User: The target is an archaeal ATPase: MFRIKKRDGTLEEFIPEKIVVSCVKSGADLETAREISNEIKRTLKEKTDAEKLREKVLELLEEKNPQWKENWLLYDRAVKRRL

The starting minibinder is: QEYASVARRFANNWSPEIYRQLGEALKDLLKSIGAEKDPEKYAEILRDEFDLPPKLSRRAARLAFRRIRENGGVITDEVATAILRDIVELIKEQ

This is the structural model for those sequences.
Amino acid sequence: MFRIKKRDGTLEEFIPEKIVVSCVKSGADLETAREISNEIKRTLKEKTDAEKLREKVLELLEEKNPQWKENWLLYDRAVKRRL
Amino acid sequence: QEYASVARRFANNWSPEIYRQLGEALKDLLKSIGAEKDPEKYAEILRDEFDLPPKLSRRAARLAFRRIRENGGVITDEVATAILRDIVELIKEQ
Repeated sequence: MFRIKKRDGTLEEFIPEKIVVSCVKSGADLETAREISNEIKRTLKEKTDAEKLREKVLELLEEKNPQWKENWLLYDRAVKRRL
Repeated sequence: QEYASVARRFANNWSPEIYRQLGEALKDLLKSIGAEKDPEKYAEILRDEFDLPPKLSRRAARLAFRRIRENGGVITDEVATAILRDIVELIKEQ
């Protein structure tokens, strides 16, 4: 079971289904979301930074459809600005 | 205002196909973590995946737990879809 390193230094279990949910939420179809999740899983290293993981997911989304990356960033920006 | 407007627009613009697929993905996620006996774990997961404020993530988790419990502890496609609808309604309330 791979773990990812959060910004505060703590370790969190890597759950590929979280990537699938996030991609579908951004507009990707389920099949493509699973492809992205599988690619991340294949290349993931133990204790990869969560931020690097997010950047890789966004890169793969953009390669498939730039709008999906833009949807993710738009939602993220709105959510983070409330804080 | 800005968050509520953007989140509501996203939730309102999800097609029936996106809702169906997101429900299936959510079902897989909830089953993979096996957290049906731990409401705090559900709150953490839903907070992470839907970027909910802590108060709303706890409400979403309580609703999810109730729906799963009412279905005998089994997370079917129908249960996961209902949980998704609950989350969307909570987002719209913001």

Expert: All structures and binding effects here are predictions, not measurements, and may be mistaken.

User: Is the mutant with phenylalanine 10 to serine and leucine 29 to arginine predicted to bind more strongly?

Expert: No, it is predicted to bind far more weakly, so the starting design remains the template. Binder Phe10, in helix 1, rests against target Asn71, Leu74 and Tyr75, while binder Leu29, in helix 2, meets target Glu17, Lys18 and Val21. The mutant has no reliable bound structure. Losing two hydrophobic anchors is a likely cause, though their effects cannot be separated.

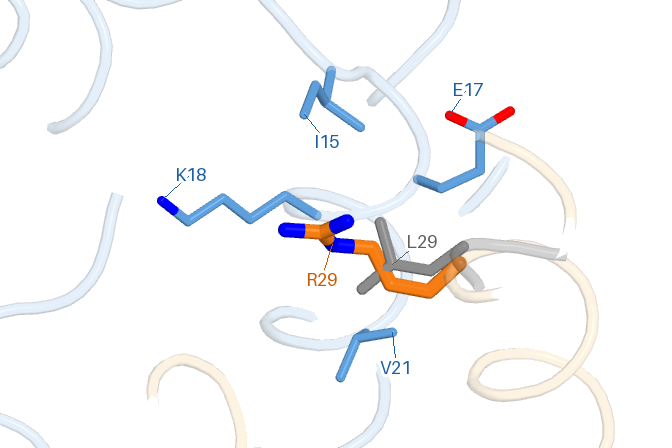
Leucine 29 to arginine, with the old side chain gray, the new one orange, and target Ile15, Glu17, Lys18 and Val21 blue. The close-ups each come from a single predicted structure, whose polar contacts are dashed; the text follows the consensus of the predictions, so the two can differ.

User: Can I order alanine 25 to arginine with leucine 52 to phenylalanine without worrying about losing binding?

Expert: No, predicted binding drops sharply, and the template stays. Binder Ala25, in helix 2, sits against target Val21, whereas the binder's loop residue Leu52 has no lasting target contact. The mutant cannot be placed on the target with confidence. A long, charged arginine probably fits poorly where a methyl group meets a valine, but the loop mutation may contribute.

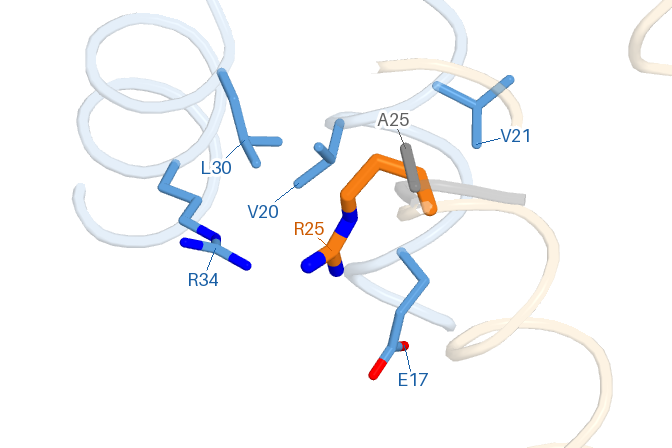
Alanine 25 to arginine, with target Val20, Val21, Leu30 and Arg34.

User: Should glutamine 21 to arginine be considered a downgrade from the template?

Expert: No, it is predicted to be a lateral move, and it is not kept. Binder Gln21, in helix 2, lies against target Asp29 and Leu30 and hydrogen bonds to the latter's backbone. Arginine still touches Asp29 but bonds to the backbone of target Gly27, while binder Ala25 gains contact with target Val20. One backbone bond seems to substitute for the other.

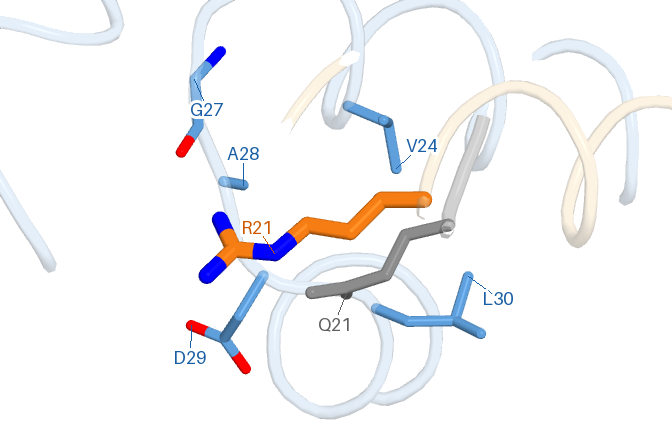
Glutamine 21 to arginine, with target Gly27, Asp29 and Leu30.

User: Which direction does binding move with arginine 8 to lysine and arginine 47 to lysine?

Expert: Upward, in the prediction, and this mutant becomes the template. Binder positions 8, in helix 1, and 47, in helix 3, make no consistent target contact before or after, and both keep their positive charge. The contacts do not explain the gain, and neither mutation can be credited alone.

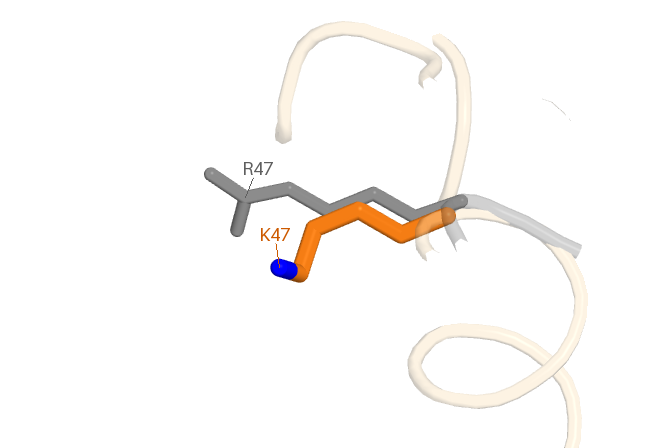
Arginine 47 to lysine, with no target residue near enough to draw.

User: Would glutamate 40 to leucine with valine 74 to glutamate be a gain or a loss?

Expert: Neither one: computed binding is about the same, so the template is unchanged. Binder Glu40 is in helix 3 and binder Val74 in a loop. Neither they nor their replacements steadily engage the target, which may be why exchanging charged and hydrophobic side chains matters little here.

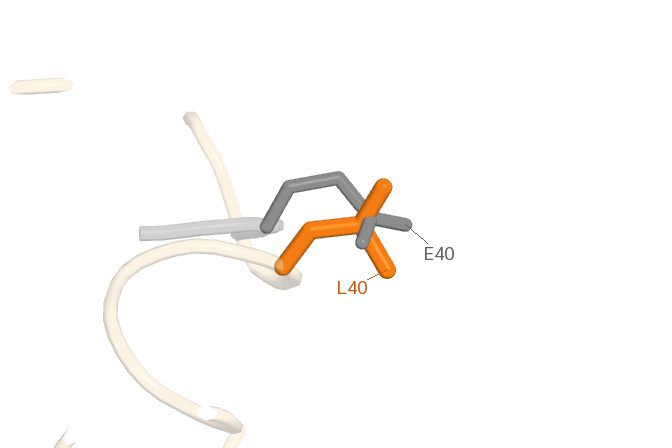
Glutamate 40 to leucine, with no target residue within drawing range.

User: Is leucine 29 to tyrosine with glutamate 49 to tryptophan predicted to strengthen binding?

Expert: No, it is predicted to weaken binding greatly, and both mutations are dropped. Binder Leu29 fits against target Glu17, Lys18 and Val21. Binder Glu49, in helix 3, touches target Lys18 and Val21, hydrogen bonds to Ser22 and uses its backbone to bond to Lys25. No dependable complex emerges for the mutant. Two large rings may overcrowd this shared patch, and removing a negative charge beside target Lys18 could also hurt.

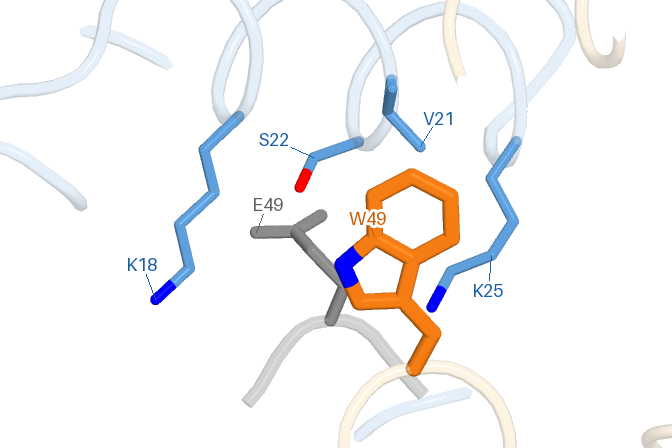
Glutamate 49 to tryptophan, with target Lys18, Val21, Ser22 and Lys25.

User: Can I order glutamine 21 to lysine with serine 32 to alanine and expect to keep binding?

Expert: Yes, predicted binding holds steady, though the template stays as it is. Binder Lys21 lacks glutamine's hydrogen bond to target Leu30 and only grazes target Val24, Ala28, Asp29 and Leu30. Further along helix 2, binder Ala32 touches target Glu17 as serine does. The hydrogen bond at position 21 thus appears dispensable.

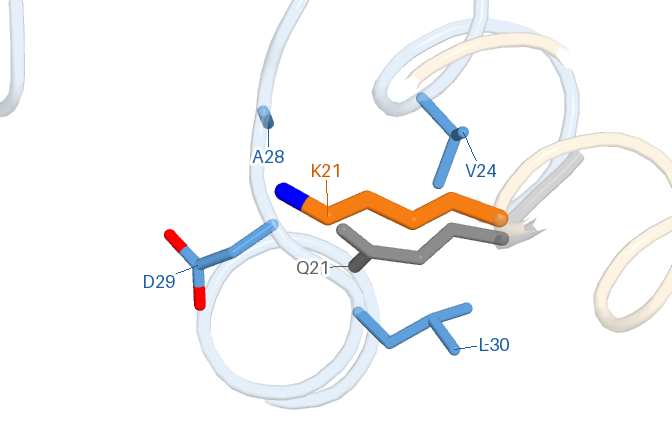
Glutamine 21 to lysine, with target Val24, Ala28, Asp29 and Leu30.

User: Does phenylalanine 50 to tryptophan with leucine 63 to asparagine count as a downgrade?

Expert: No, it is a predicted upgrade and becomes the template. The binder's loop residue Phe50 only brushes target Lys25 and Tyr75, whereas Trp50 settles against target Val21 and Lys25 and hydrogen bonds through its backbone to Tyr75. Binder Val6, Ala7 and Phe10 gain contacts with target Leu74, Tyr75 and Asn71, respectively, although binder Leu22 loses target Val21 and binder Glu49 loses its bond to target Ser22.

The larger ring plausibly fills the space between the target's helices better. Binder position 63, in helix 4, has no steady target contact either way, but its mutation could still share the credit.

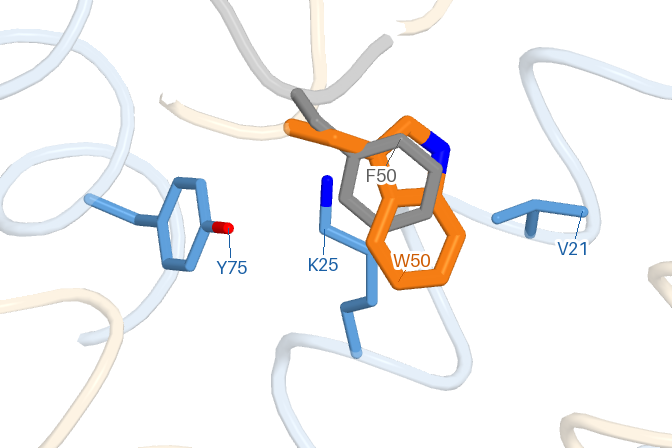
Phenylalanine 50 to tryptophan, with target Val21, Lys25 and Tyr75.

User: Which way does binding move with leucine 22 to aspartate?

Expert: Steeply downward, by prediction, so leucine stays. Binder Leu22, in helix 2, lies against target Val24 and Lys25, while aspartate keeps only Val24. Binder Ala7 also loses target Tyr75, and binder Phe10 loses target Asn71 and Leu74. Burying a carboxylate against a nonpolar surface is costly, and here it seems to unsettle helix 1 as well.

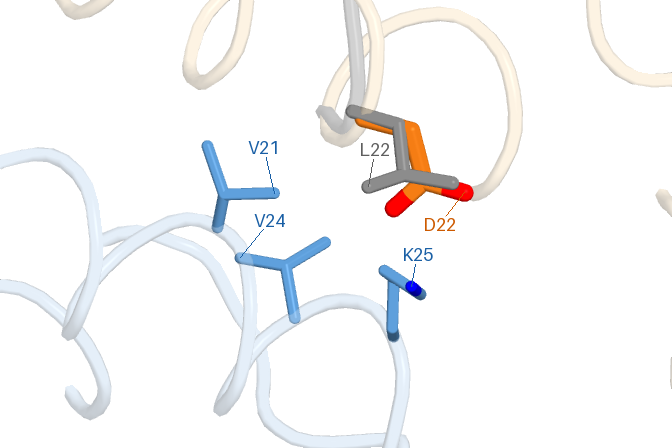
Leucine 22 to aspartate, with target Val21, Val24 and Lys25.

User: Would leucine 29 to isoleucine be a gain or a loss?

Expert: A large predicted loss, and it is not adopted. Binder Ile29 retains target Glu17 and Lys18 but misses Val21. Binder Ser32 loses its contact and hydrogen bond with target Glu17, and binder Ile33 parts from target Ile15. Binder Asp48 nears the similarly charged target Glu12, although binder Glu49 regains its bond to target Ser22. Isoleucine is the same size as leucine but branches closer to the backbone, so shape appears to matter beyond hydrophobicity.

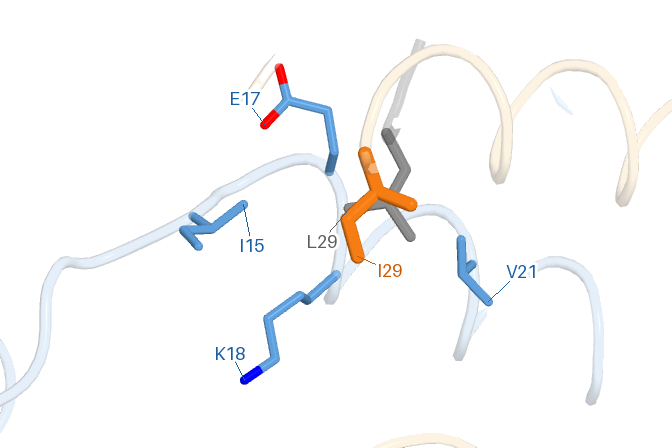
Leucine 29 to isoleucine, with target Ile15, Glu17, Lys18 and Val21.

User: Is the proline 53 to aspartate mutant predicted to bind more strongly?

Expert: Yes, its modelled binding is stronger, and it becomes the template. Both residues at this binder loop position only skim target Arg82, but nearby binder Asp51 gains contact with target Ala78. Removing proline's rigid ring may let the loop settle, and a negative charge may suit the neighboring arginine, although Asp53 forms no salt bridge with it.

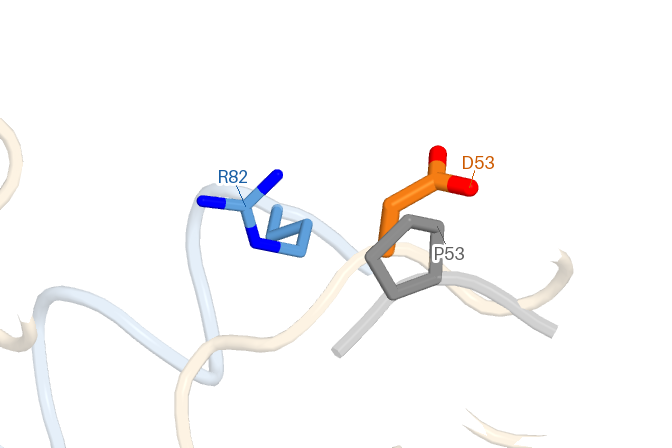
Proline 53 to aspartate, with target Arg82.

User: Can I order valine 6 to tyrosine with isoleucine 18 to serine without risking binding?

Expert: No, binding is expected to drop, so the template stands. In helix 1, binder Tyr6 touches target Leu74, Tyr75 and Ala78, just as valine does. In helix 2, binder Ser18 gives up isoleucine's faint contact with target Val24 and Gly27. Binder Tyr3, Phe10 and Asp51 pick up target Ala78, Lys25 and Lys80, respectively, but Phe10 loses target Asn71 and Leu74, and binder Ala7 loses target Tyr75. The bulkier tyrosine may shift helix 1, though the serine could also be responsible.

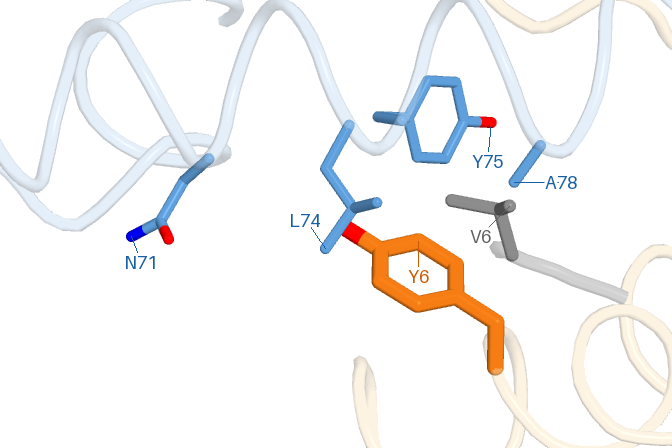
Valine 6 to tyrosine, with target Asn71, Leu74, Tyr75 and Ala78.

User: Should I regard phenylalanine 10 to aspartate with isoleucine 91 to lysine as a downgrade?

Expert: Yes, a predicted downgrade, and neither mutation is kept. Binder Asp10 holds none of phenylalanine's contacts with target Asn71, Leu74 and Tyr75. In helix 5, binder Lys91 loses isoleucine's light touch on target Tyr75. Binder Val6 also leaves target Ala78, and binder Trp14 loses its contact and hydrogen bond with target Lys25. A short, charged side chain probably cannot cover this largely hydrophobic patch, though the lysine's share is unknown.

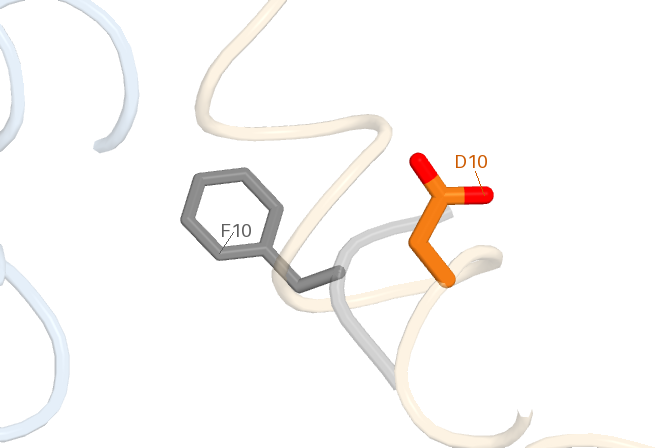
Phenylalanine 10 to aspartate, with the old binder overlaid on the new pose and no target residue close enough to draw.

User: Where does binding go with serine 32 to tyrosine?

Expert: Downward, according to the prediction, so serine remains. Binder Ser32 touches and hydrogen bonds to target Glu17. Tyrosine spreads across target Ile15, Pro16 and Glu17 without that bond, and binder Asp28 and Asp48 end up near target Glu17 and Glu12, respectively. Since alanine is tolerated here in an earlier double mutant, bulk and charge repulsion are likelier causes than the missing bond alone.

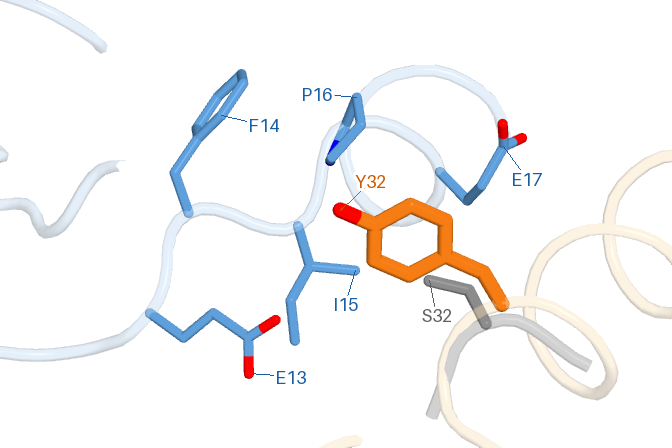
Serine 32 to tyrosine, with target Ile15, Pro16 and Glu17.

User: Would alanine 7 to leucine with phenylalanine 10 to leucine be a gain or a loss?

Expert: A predicted loss, leaving the template in place. In helix 1, binder Leu7 touches target Tyr75 as alanine does, while binder Leu10 keeps Tyr75 but loses target Asn71 and Leu74. Binder Lys47 loses target Leu83, and target Tyr75 loses both its contact with binder Asp51 and its bond to the backbone of binder Trp50. Leucine may lack the reach of the aromatic ring, though added bulk at position 7 could also matter.

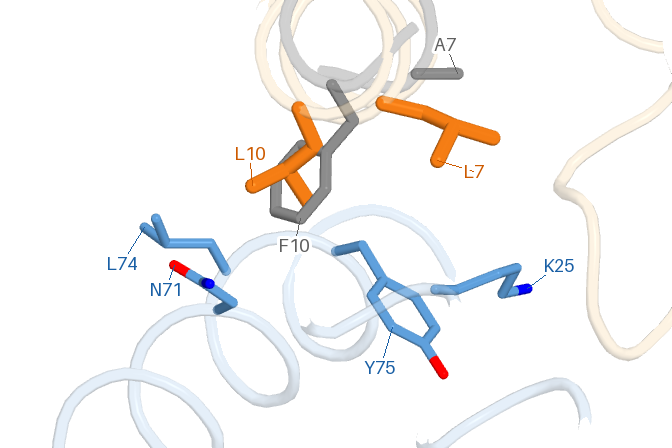
Phenylalanine 10 to leucine and alanine 7 to leucine, with target Lys25, Asn71, Leu74 and Tyr75.

User: Is alanine 7 to leucine with alanine 25 to leucine predicted to give stronger binding?

Expert: No, predicted binding is much weaker, and both alanines stay. In the template, binder Ala7 meets target Tyr75 and binder Ala25 meets target Val21, but the mutant's placement is too uncertain to assign contacts. Both mutants that enlarge position 25 end this way, which suggests a tight space, although each carries a second mutation.

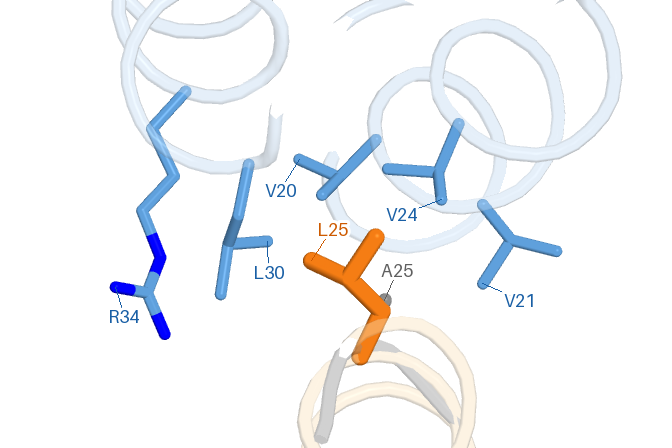
Alanine 25 to leucine, with the mutant overlaid on the template's pose beside target Val20, Val21, Val24, Leu30 and Arg34.

User: Can I order phenylalanine 10 to asparagine without worrying about binding?

Expert: No, computed binding falls, and phenylalanine is retained. Binder Asn10 still touches target Tyr75 but no longer reaches target Asn71 or Leu74. This single mutation isolates position 10 and suggests, in line with the serine, aspartate and leucine mutants, that the patch needs a broad, nonpolar ring.

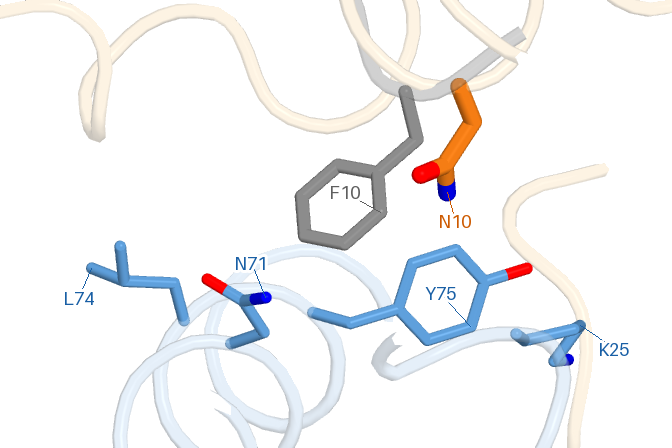
Phenylalanine 10 to asparagine, with target Lys25, Asn71, Leu74 and Tyr75.

User: Which design comes out best overall?

Expert: The template carrying arginine 8 to lysine, arginine 47 to lysine, phenylalanine 50 to tryptophan, proline 53 to aspartate and leucine 63 to asparagine. It is predicted to bind far better than the starting design, with a confidently modelled interface.

Its sequence is: QEYASVAKRFANNWSPEIYRQLGEALKDLLKSIGAEKDPEKYAEILKDEWDLDPKLSRRAARNAFRRIRENGGVITDEVATAILRDIVELIKEQ

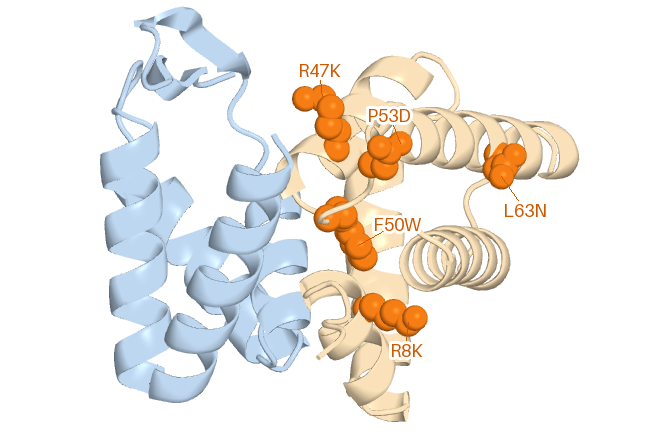
The whole final complex, with the target pale blue, the binder pale orange and side chains that differ from the start as orange spheres.

User: What does this target want from a binder?

Expert: The predictions favor closely fitted hydrophobic side chains on two patches. Around target Val21, Val24 and Lys25, they favor leucines at binder positions 22 and 29, a small alanine at 25 and probably tryptophan at 50. Around target Leu74, Tyr75 and Ala78, they favor the binder's aromatic Phe10 beside compact Val6 and Ala7.

Complementary charges line the modelled edges. Binder Glu24 and Asp28 pair with target Arg34, binder Lys41 with target Glu13, binder Glu49 with target Lys18, and binder Asp51 with target Arg82. Aspartate is preferred to proline at binder position 53, while position 21 tolerates other long, polar side chains.

The predictions argue against a negative charge at binder position 22, losing the ring at 10, bulk at 32 and probably at 25, and even a modest change of shape at 29.